# Fitting a nanobody to an anti-sigma factor antagonist

The surface this nanobody covers is a largely helical patch on an anti-sigma factor antagonist from Selenomonadaceae. One stretch is rich in positive charge, while another mixes acidic, polar and hydrophobic side chains.

Target sequence: MEKLQISTNEMNGWHILSLSGSLDRMTSEETGKRGEELQQDIEKIAMDLSGLEYISSAGIRVLLKLAKKAKADGKKYAICGATGFVKEVLEDANMDVLVDMFDSTDQLS

Starting nanobody: QLQLVESGGGLVQAGGSMRLSCAASRNIIDWLYGWHRQAPGKQRELVAKIVGTDTYYADSVKGRFTISRDNTKNTVYLQMNSLKVEDTAVYYCAALDLDTFDSYWGQGTQVTVSS

Modelled complex:
Amino acid sequence: MEKLQISTNEMNGWHILSLSGSLDRMTSEETGKRGEELQQDIEKIAMDLSGLEYISSAGIRVLLKLAKKAKADGKKYAICGATGFVKEVLEDANMDVLVDMFDSTDQLS
Amino acid sequence: QLQLVESGGGLVQAGGSMRLSCAASRNIIDWLYGWHRQAPGKQRELVAKIVGTDTYYADSVKGRFTISRDNTKNTVYLQMNSLKVEDTAVYYCAALDLDTFDSYWGQGTQVTVSS
Repeated sequence: MEKLQISTNEMNGWHILSLSGSLDRMTSEETGKRGEELQQDIEKIAMDLSGLEYISSAGIRVLLKLAKKAKADGKKYAICGATGFVKEVLEDANMDVLVDMFDSTDQLS
Repeated sequence: QLQLVESGGGLVQAGGSMRLSCAASRNIIDWLYGWHRQAPGKQRELVAKIVGTDTYYADSVKGRFTISRDNTKNTVYLQMNSLKVEDTAVYYCAALDLDTFDSYWGQGTQVTVSS
């Protein structure tokens, strides 16, 4: 398994899944499973991408799937902390049309 | 295969109004739509989006811009009122297919607001 570190915390009623490393074909399945488990009983979910150095098309699809699921379930879902290449490709994939994107978790309310 | 074509841009005087259109080449009822803009030397920004009947607007355009859709014409609109010089930008229509996660962008239409 390629290196992706996944951690969770809670801030202001938001449950935050923080990703560090690479979200690619080798790490996307586990990330998808962890994200779905986190979302089951949670109303406000954020993906903190500040530690993400790389994302592939498979990784983008995982994030879009998680966001679509949360939206269909009436949950709040946000992407935080994406910068550089990661931010650019997520915006090109219309992630910001699907969910709110913030510069950092500090903007979650 | 899907094409988005923006139209309706041009030159307008500050305080004026303009409506942009985004025509899709086929029926895309179950898709998300957004309008983005990019001013010279600036990063592209989302200004409005619509999902079903739910809408979102950037703070800089809230109360002045309205996004809407006409499913019979496969067209999404951006009504821009009380235009300001800072609204000058290339405006892009974007769409996301929620089934395939394919993303589509138009080629853009220039809006120039003169004082």

All structures and outcomes here come from computed predictions, not measurements. Numbering is sequential along each chain, with no antibody scheme. Each trial alters the template, meaning the best design so far, initially the starting nanobody.

## The CDR loops around target Asn94 and Val97

Problem 1. If I introduce Leu96Val/Ser103Asn, does predicted binding go down?

Solution. Yes, it drops sharply. In the template's CDR3, Leu96 rests against target Asn94 and Leu98, while Ser103 touches target Ala93 and hydrogen-bonds to Asn94 and the Asp92 backbone. The variant cannot be placed reliably, and neither substitution can be blamed alone.

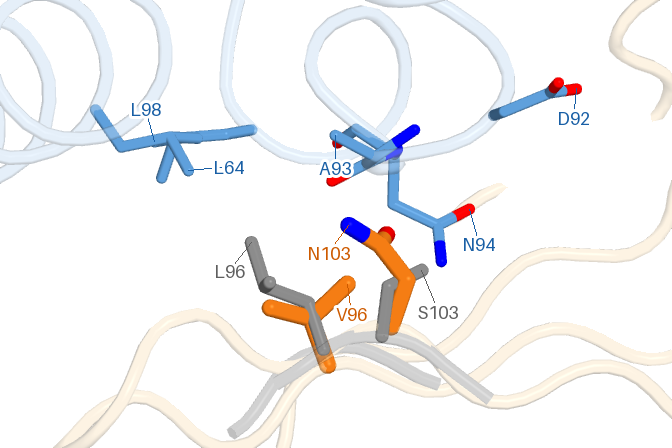
Leu96Val/Ser103Asn overlaid on the template, with old side chains gray, new ones orange, and target Leu64, Asp92, Ala93, Asn94 and Leu98 blue. The close-ups each come from a single predicted structure, whose polar contacts are dashed; the text counts only contacts that most of the models share.

Problem 2. Is Lys49Tyr/Ala94Leu predicted to hold onto the target as well as the template?

Solution. No, far less well. Lys49 in CDR2 hydrogen-bonds to the backbone of target Asp96 and Val97, and Ala94 in CDR3 grazes target Asn94. No convincing complex emerges afterwards, perhaps because the lysine's amino group is lost or the added bulk does not fit.

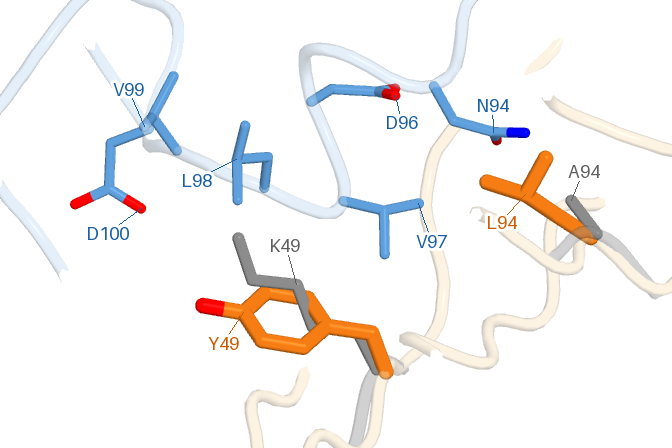
Lys49Tyr/Ala94Leu overlaid on the template, near target Asn94, Asp96, Val97 and Asp100.

Problem 3. What effect does Leu32Ile have on binding?

Solution. Neutral: predicted binding is about the same, so the template stays. Either isomer at this CDR1 position lies against target Val97 and Leu98, as suits a hydrophobic patch. Binder Asp102 gains a salt bridge to target Arg61, without evident net benefit.

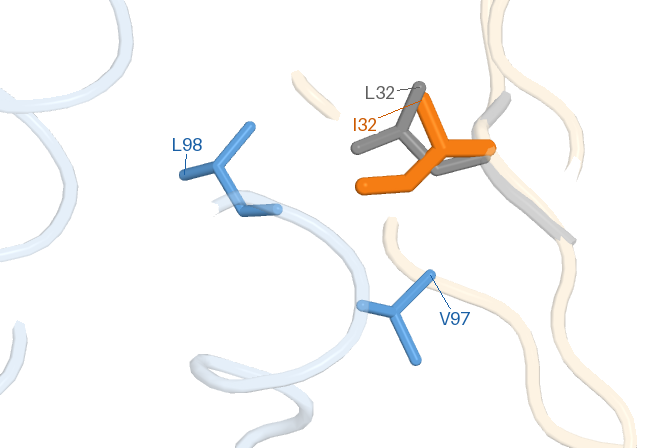
Leu32Ile beside target Val97 and Leu98.

Problem 4. Does Ser103Asp lower predicted binding?

Solution. Yes, it falls. The nanobody sits differently, and the aspartate keeps none of the serine's contacts with target Asp92, Ala93 and Asn94. A negative charge is plausibly unwelcome beside an acidic residue and its backbone oxygen.

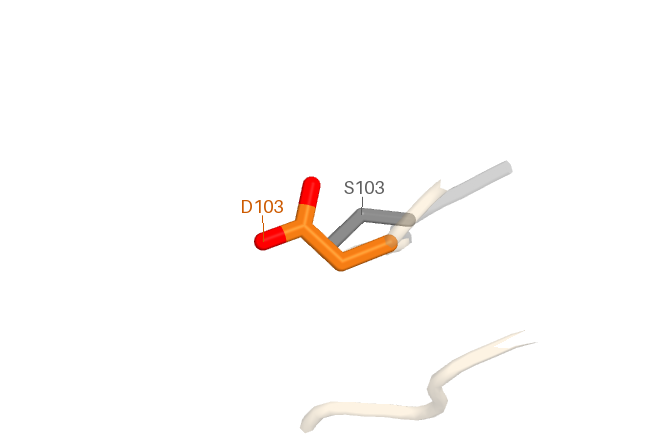
Ser103Asp, with the template laid onto the variant's position.

Problem 5. Does the Gly34Leu variant hold on as well as the template?

Solution. No, it is predicted to hold on much less well. Gly34 in CDR1 only brushes target Val97, yet with leucine there is no dependable binding arrangement. The position may lack room for a large side chain.

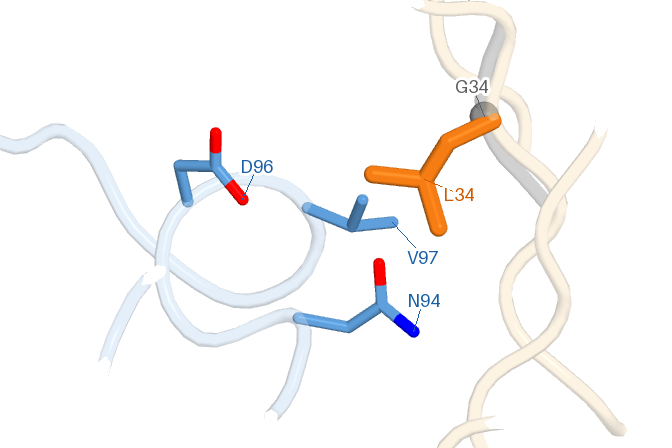
Gly34Leu overlaid on the template, near target Asn94, Asp96 and Val97.

Problem 6. How does Asp99Asn/Ser103Arg affect binding?

Solution. Very unfavourably: modelled binding suffers badly, and the nanobody's placement becomes uncertain. Asparagine removes the charge that lets CDR3's Asp99 pair with target Lys68, while arginine puts a long side chain where serine fits against target Ala93 and Asn94. Either could be responsible.

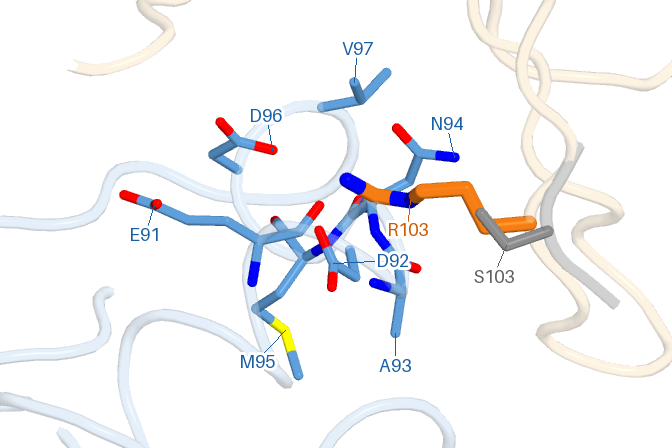
Ser103Arg overlaid on the template, near target Glu91 through Val97.

Problem 7. If I make Tyr104Thr, does predicted binding go down?

Solution. Yes, steeply. Tyr104 in CDR3 makes only glancing contact with target Asn94, so the contacts do not explain why the variant lacks a reliable fit. The ring might support the loop's shape.

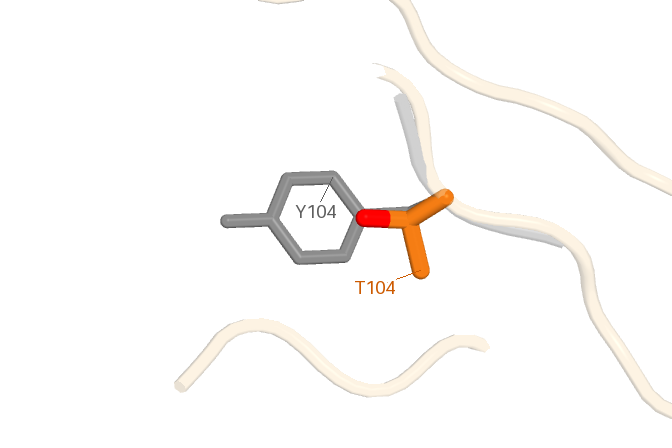
Tyr104Thr overlaid on the template.

Problem 8. Does Leu32Trp preserve the nanobody's hold?

Solution. No, the predicted hold is far weaker. Leucine's contact with target Val97 and Leu98 gives way to an uncertain complex. Since isoleucine is tolerated here, tryptophan's bulk is the likely difficulty.

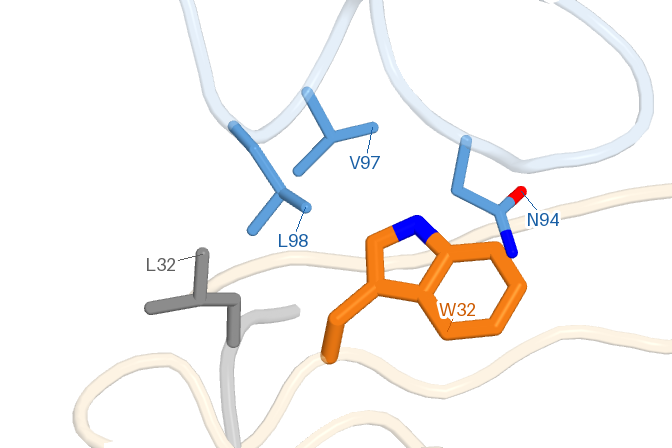
Leu32Trp beside target Asn94, Val97 and Leu98.

Problem 9. How would you characterise the effect of Leu96Ile?

Solution. Strongly unfavourable for computed binding. Leucine nestles against target Asn94 and Leu98, whereas its isomer yields no trustworthy placement. Branching next to the backbone may suit this site poorly, which would also fit the earlier pair containing valine.

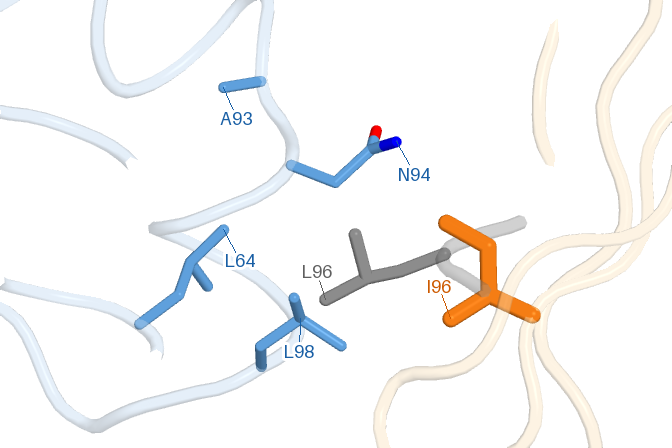
Leu96Ile beside target Leu64, Ala93, Asn94 and Leu98.

## CDR1 and CDR2 near target Val97 and Asp100

Problem 10. If I introduce Tyr33Phe/Tyr56Trp, does predicted binding go down?

Solution. No, it goes up, and this variant becomes the template. Position 33 in CDR1 skims target Val97 before and after. In CDR2, Trp56 just reaches target Asp100, where tyrosine has no lasting contact. Binder Ser103 also shifts a hydrogen bond from the backbone of target Asp92 to that of Ala93. These small changes do not clearly explain the gain, and neither substitution is tested alone.

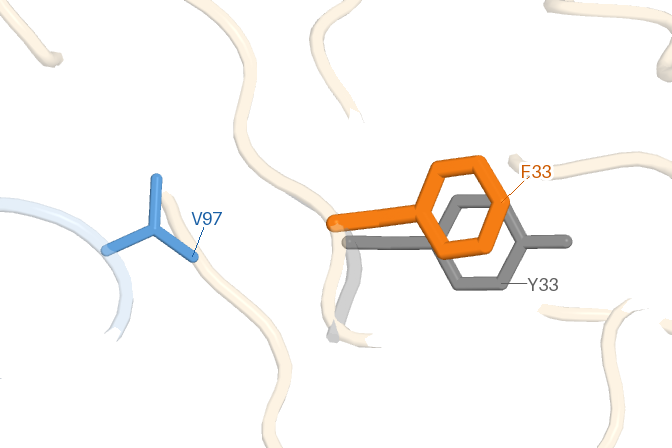
Tyr33Phe beside target Val97.

## CDR3 against the target's helices

Problem 11. Is Ser103Gly predicted to hold on as well as the new template?

Solution. No, far less well. Serine hydrogen-bonds to target Asn94 and the Ala93 backbone, and leans on Ala93; with glycine, no clear binding mode remains. Removing the side chain may both cost packing and loosen the loop.

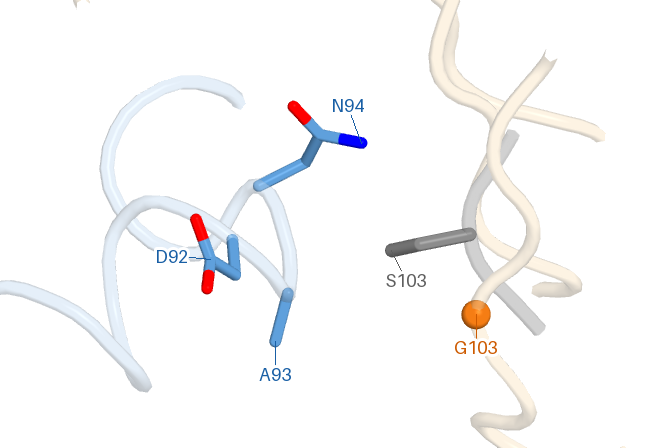
Ser103Gly beside target Asp92, Ala93 and Asn94.

Problem 12. What is the effect of Leu98Trp/Ser103Ile?

Solution. Unfavourable: predicted binding suffers greatly. In the template, the backbone of binder Leu98 hydrogen-bonds to target Lys68, and Ser103 engages target Ala93 and Asn94. The variant has no well-defined position on the target. Both replacements are larger, so crowding at either site is possible.

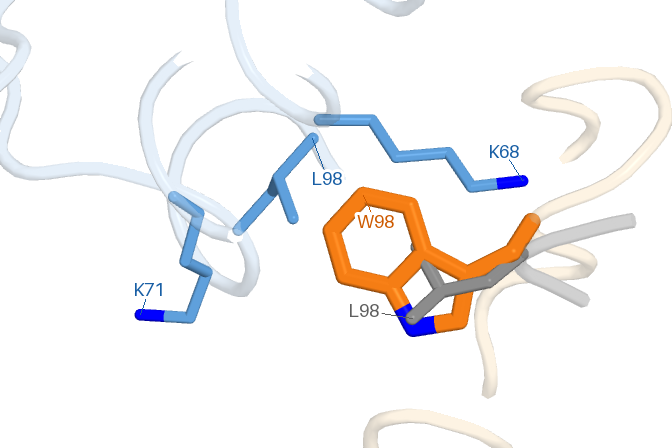
Leu98Trp overlaid on the template, near target Lys68, Lys71 and Leu98.

Problem 13. Does predicted binding fall with Leu96Asn?

Solution. Yes, by a wide margin. A polar amide replaces the hydrocarbon lying against target Asn94 and Leu98, and no credible complex results. Taken with the isoleucine trial, this suggests that the site needs both leucine's hydrophobicity and its shape.

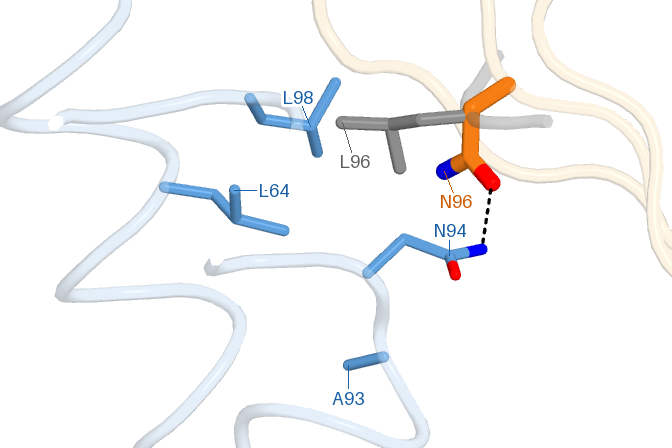
Leu96Asn beside target Leu64, Ala93, Asn94 and Leu98.

Problem 14. Does the Phe101Leu variant hold on as well as the template?

Solution. Yes, it is predicted to hold on even better, and it becomes the template. Like phenylalanine, leucine contacts target Leu64, Lys65 and Lys68; lysines, though charged at the tip, offer hydrocarbon stems for packing. A smaller, more flexible side chain may settle among them more easily. The contacts alone do not explain the gain, however, and binder Val51 even loses touch with target Lys71.

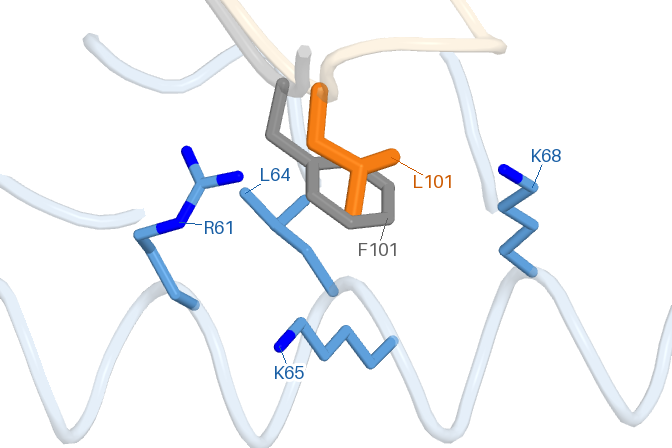
Phe101Leu beside target Arg61, Leu64, Lys65 and Lys68.

## The target stretch from Ala93 to Leu98

Problem 15. How does Leu32Ala/Ser103Ala affect binding?

Solution. Neutrally: modelled binding hardly changes, and the template is kept. Ala32 gives up leucine's packing against target Val97 and Leu98, merely brushing Val97. Ala103 loses the hydrogen bond to target Asn94 but sits against both Ala93 and Asn94. Elsewhere, binder Trp105 gains contact with target Asn94, and binder Lys49 loses its bond to the Val97 backbone. The serine hydroxyl thus seems dispensable, although the two substitutions could offset each other.

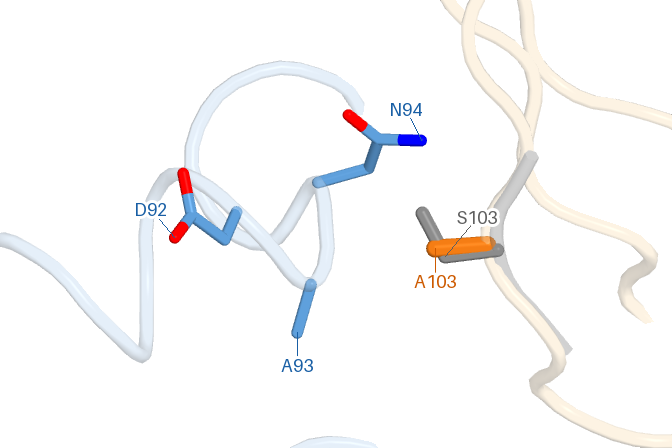
Ser103Ala beside target Asp92, Ala93 and Asn94.

Problem 16. If I introduce Leu32Ala/Phe33Met, does predicted binding go down?

Solution. No, it rises, and both substitutions are kept. Ala32 again withdraws from target Leu98 and only grazes Val97, while Met33 touches Val97 as lightly as phenylalanine does. Target Lys71 regains contact with binder Val51 and forms a salt bridge with binder Asp54, and binder Trp105 settles against target Asn94. In exchange, binder Lys49 loses its bond to the Val97 backbone, and binder Leu101 leaves target Lys68. Reshaping CDR1 may let CDR2 sit more favourably, but the credit belongs to the pair.

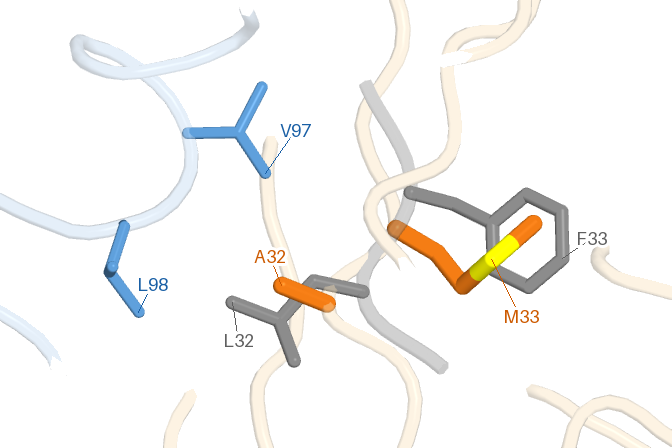
Leu32Ala/Phe33Met beside target Val97 and Leu98.

## The whole interface

The best design carries Leu32Ala/Tyr33Met/Tyr56Trp/Phe101Leu. It ranks far above the start in predicted binding, with a confidently modelled interface.

Final sequence: QLQLVESGGGLVQAGGSMRLSCAASRNIIDWAMGWHRQAPGKQRELVAKIVGTDTWYADSVKGRFTISRDNTKNTVYLQMNSLKVEDTAVYYCAALDLDTLDSYWGQGTQVTVSS

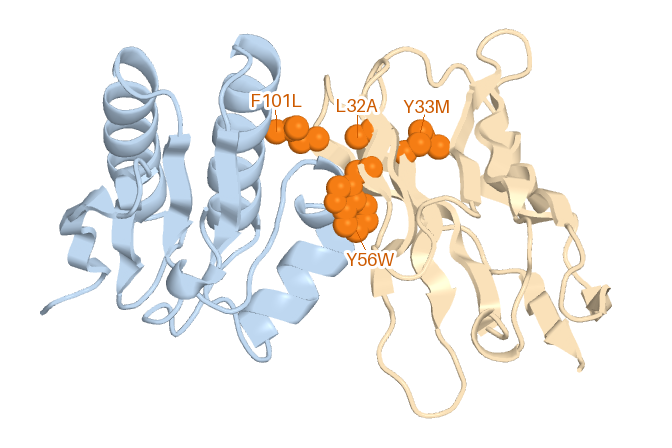
The final complex, with the target pale blue, the binder pale orange and side chains that differ from the start as orange spheres.

The predictions favour a binder whose CDR3 fits closely around target Asn94 and the nearby hydrophobic surface. That means leucine at 96 against target Leu98, and leucine over phenylalanine at 101 against target Leu64 and Lys65. Position 103 suits a small, uncharged side chain: serine, or possibly alanine. Binder Trp105 lies against target Asp92 and Asn94, while the backbones of binder Ala95, Leu98 and Thr100 hydrogen-bond to target Asn94, Lys68 and Arg61, respectively.

Complementary charges complete the final model, though none is tested alone. Binder Arg44 and Lys49 pair with target Asp92 and Asp100, and binder Asp54 and Asp102 with target Lys71 and Arg61. Binder His36 and Lys49 also hydrogen-bond to target Asp96. In CDR1, position 32 accepts small or medium aliphatic residues; Met33 and CDR2's Trp56 are each favoured only as part of a pair.

The predictions argue against isoleucine or asparagine at binder position 96, aspartate or glycine at 103, and tryptophan at 32. They also favour keeping Gly34 and Tyr104, however lightly those residues touch the target.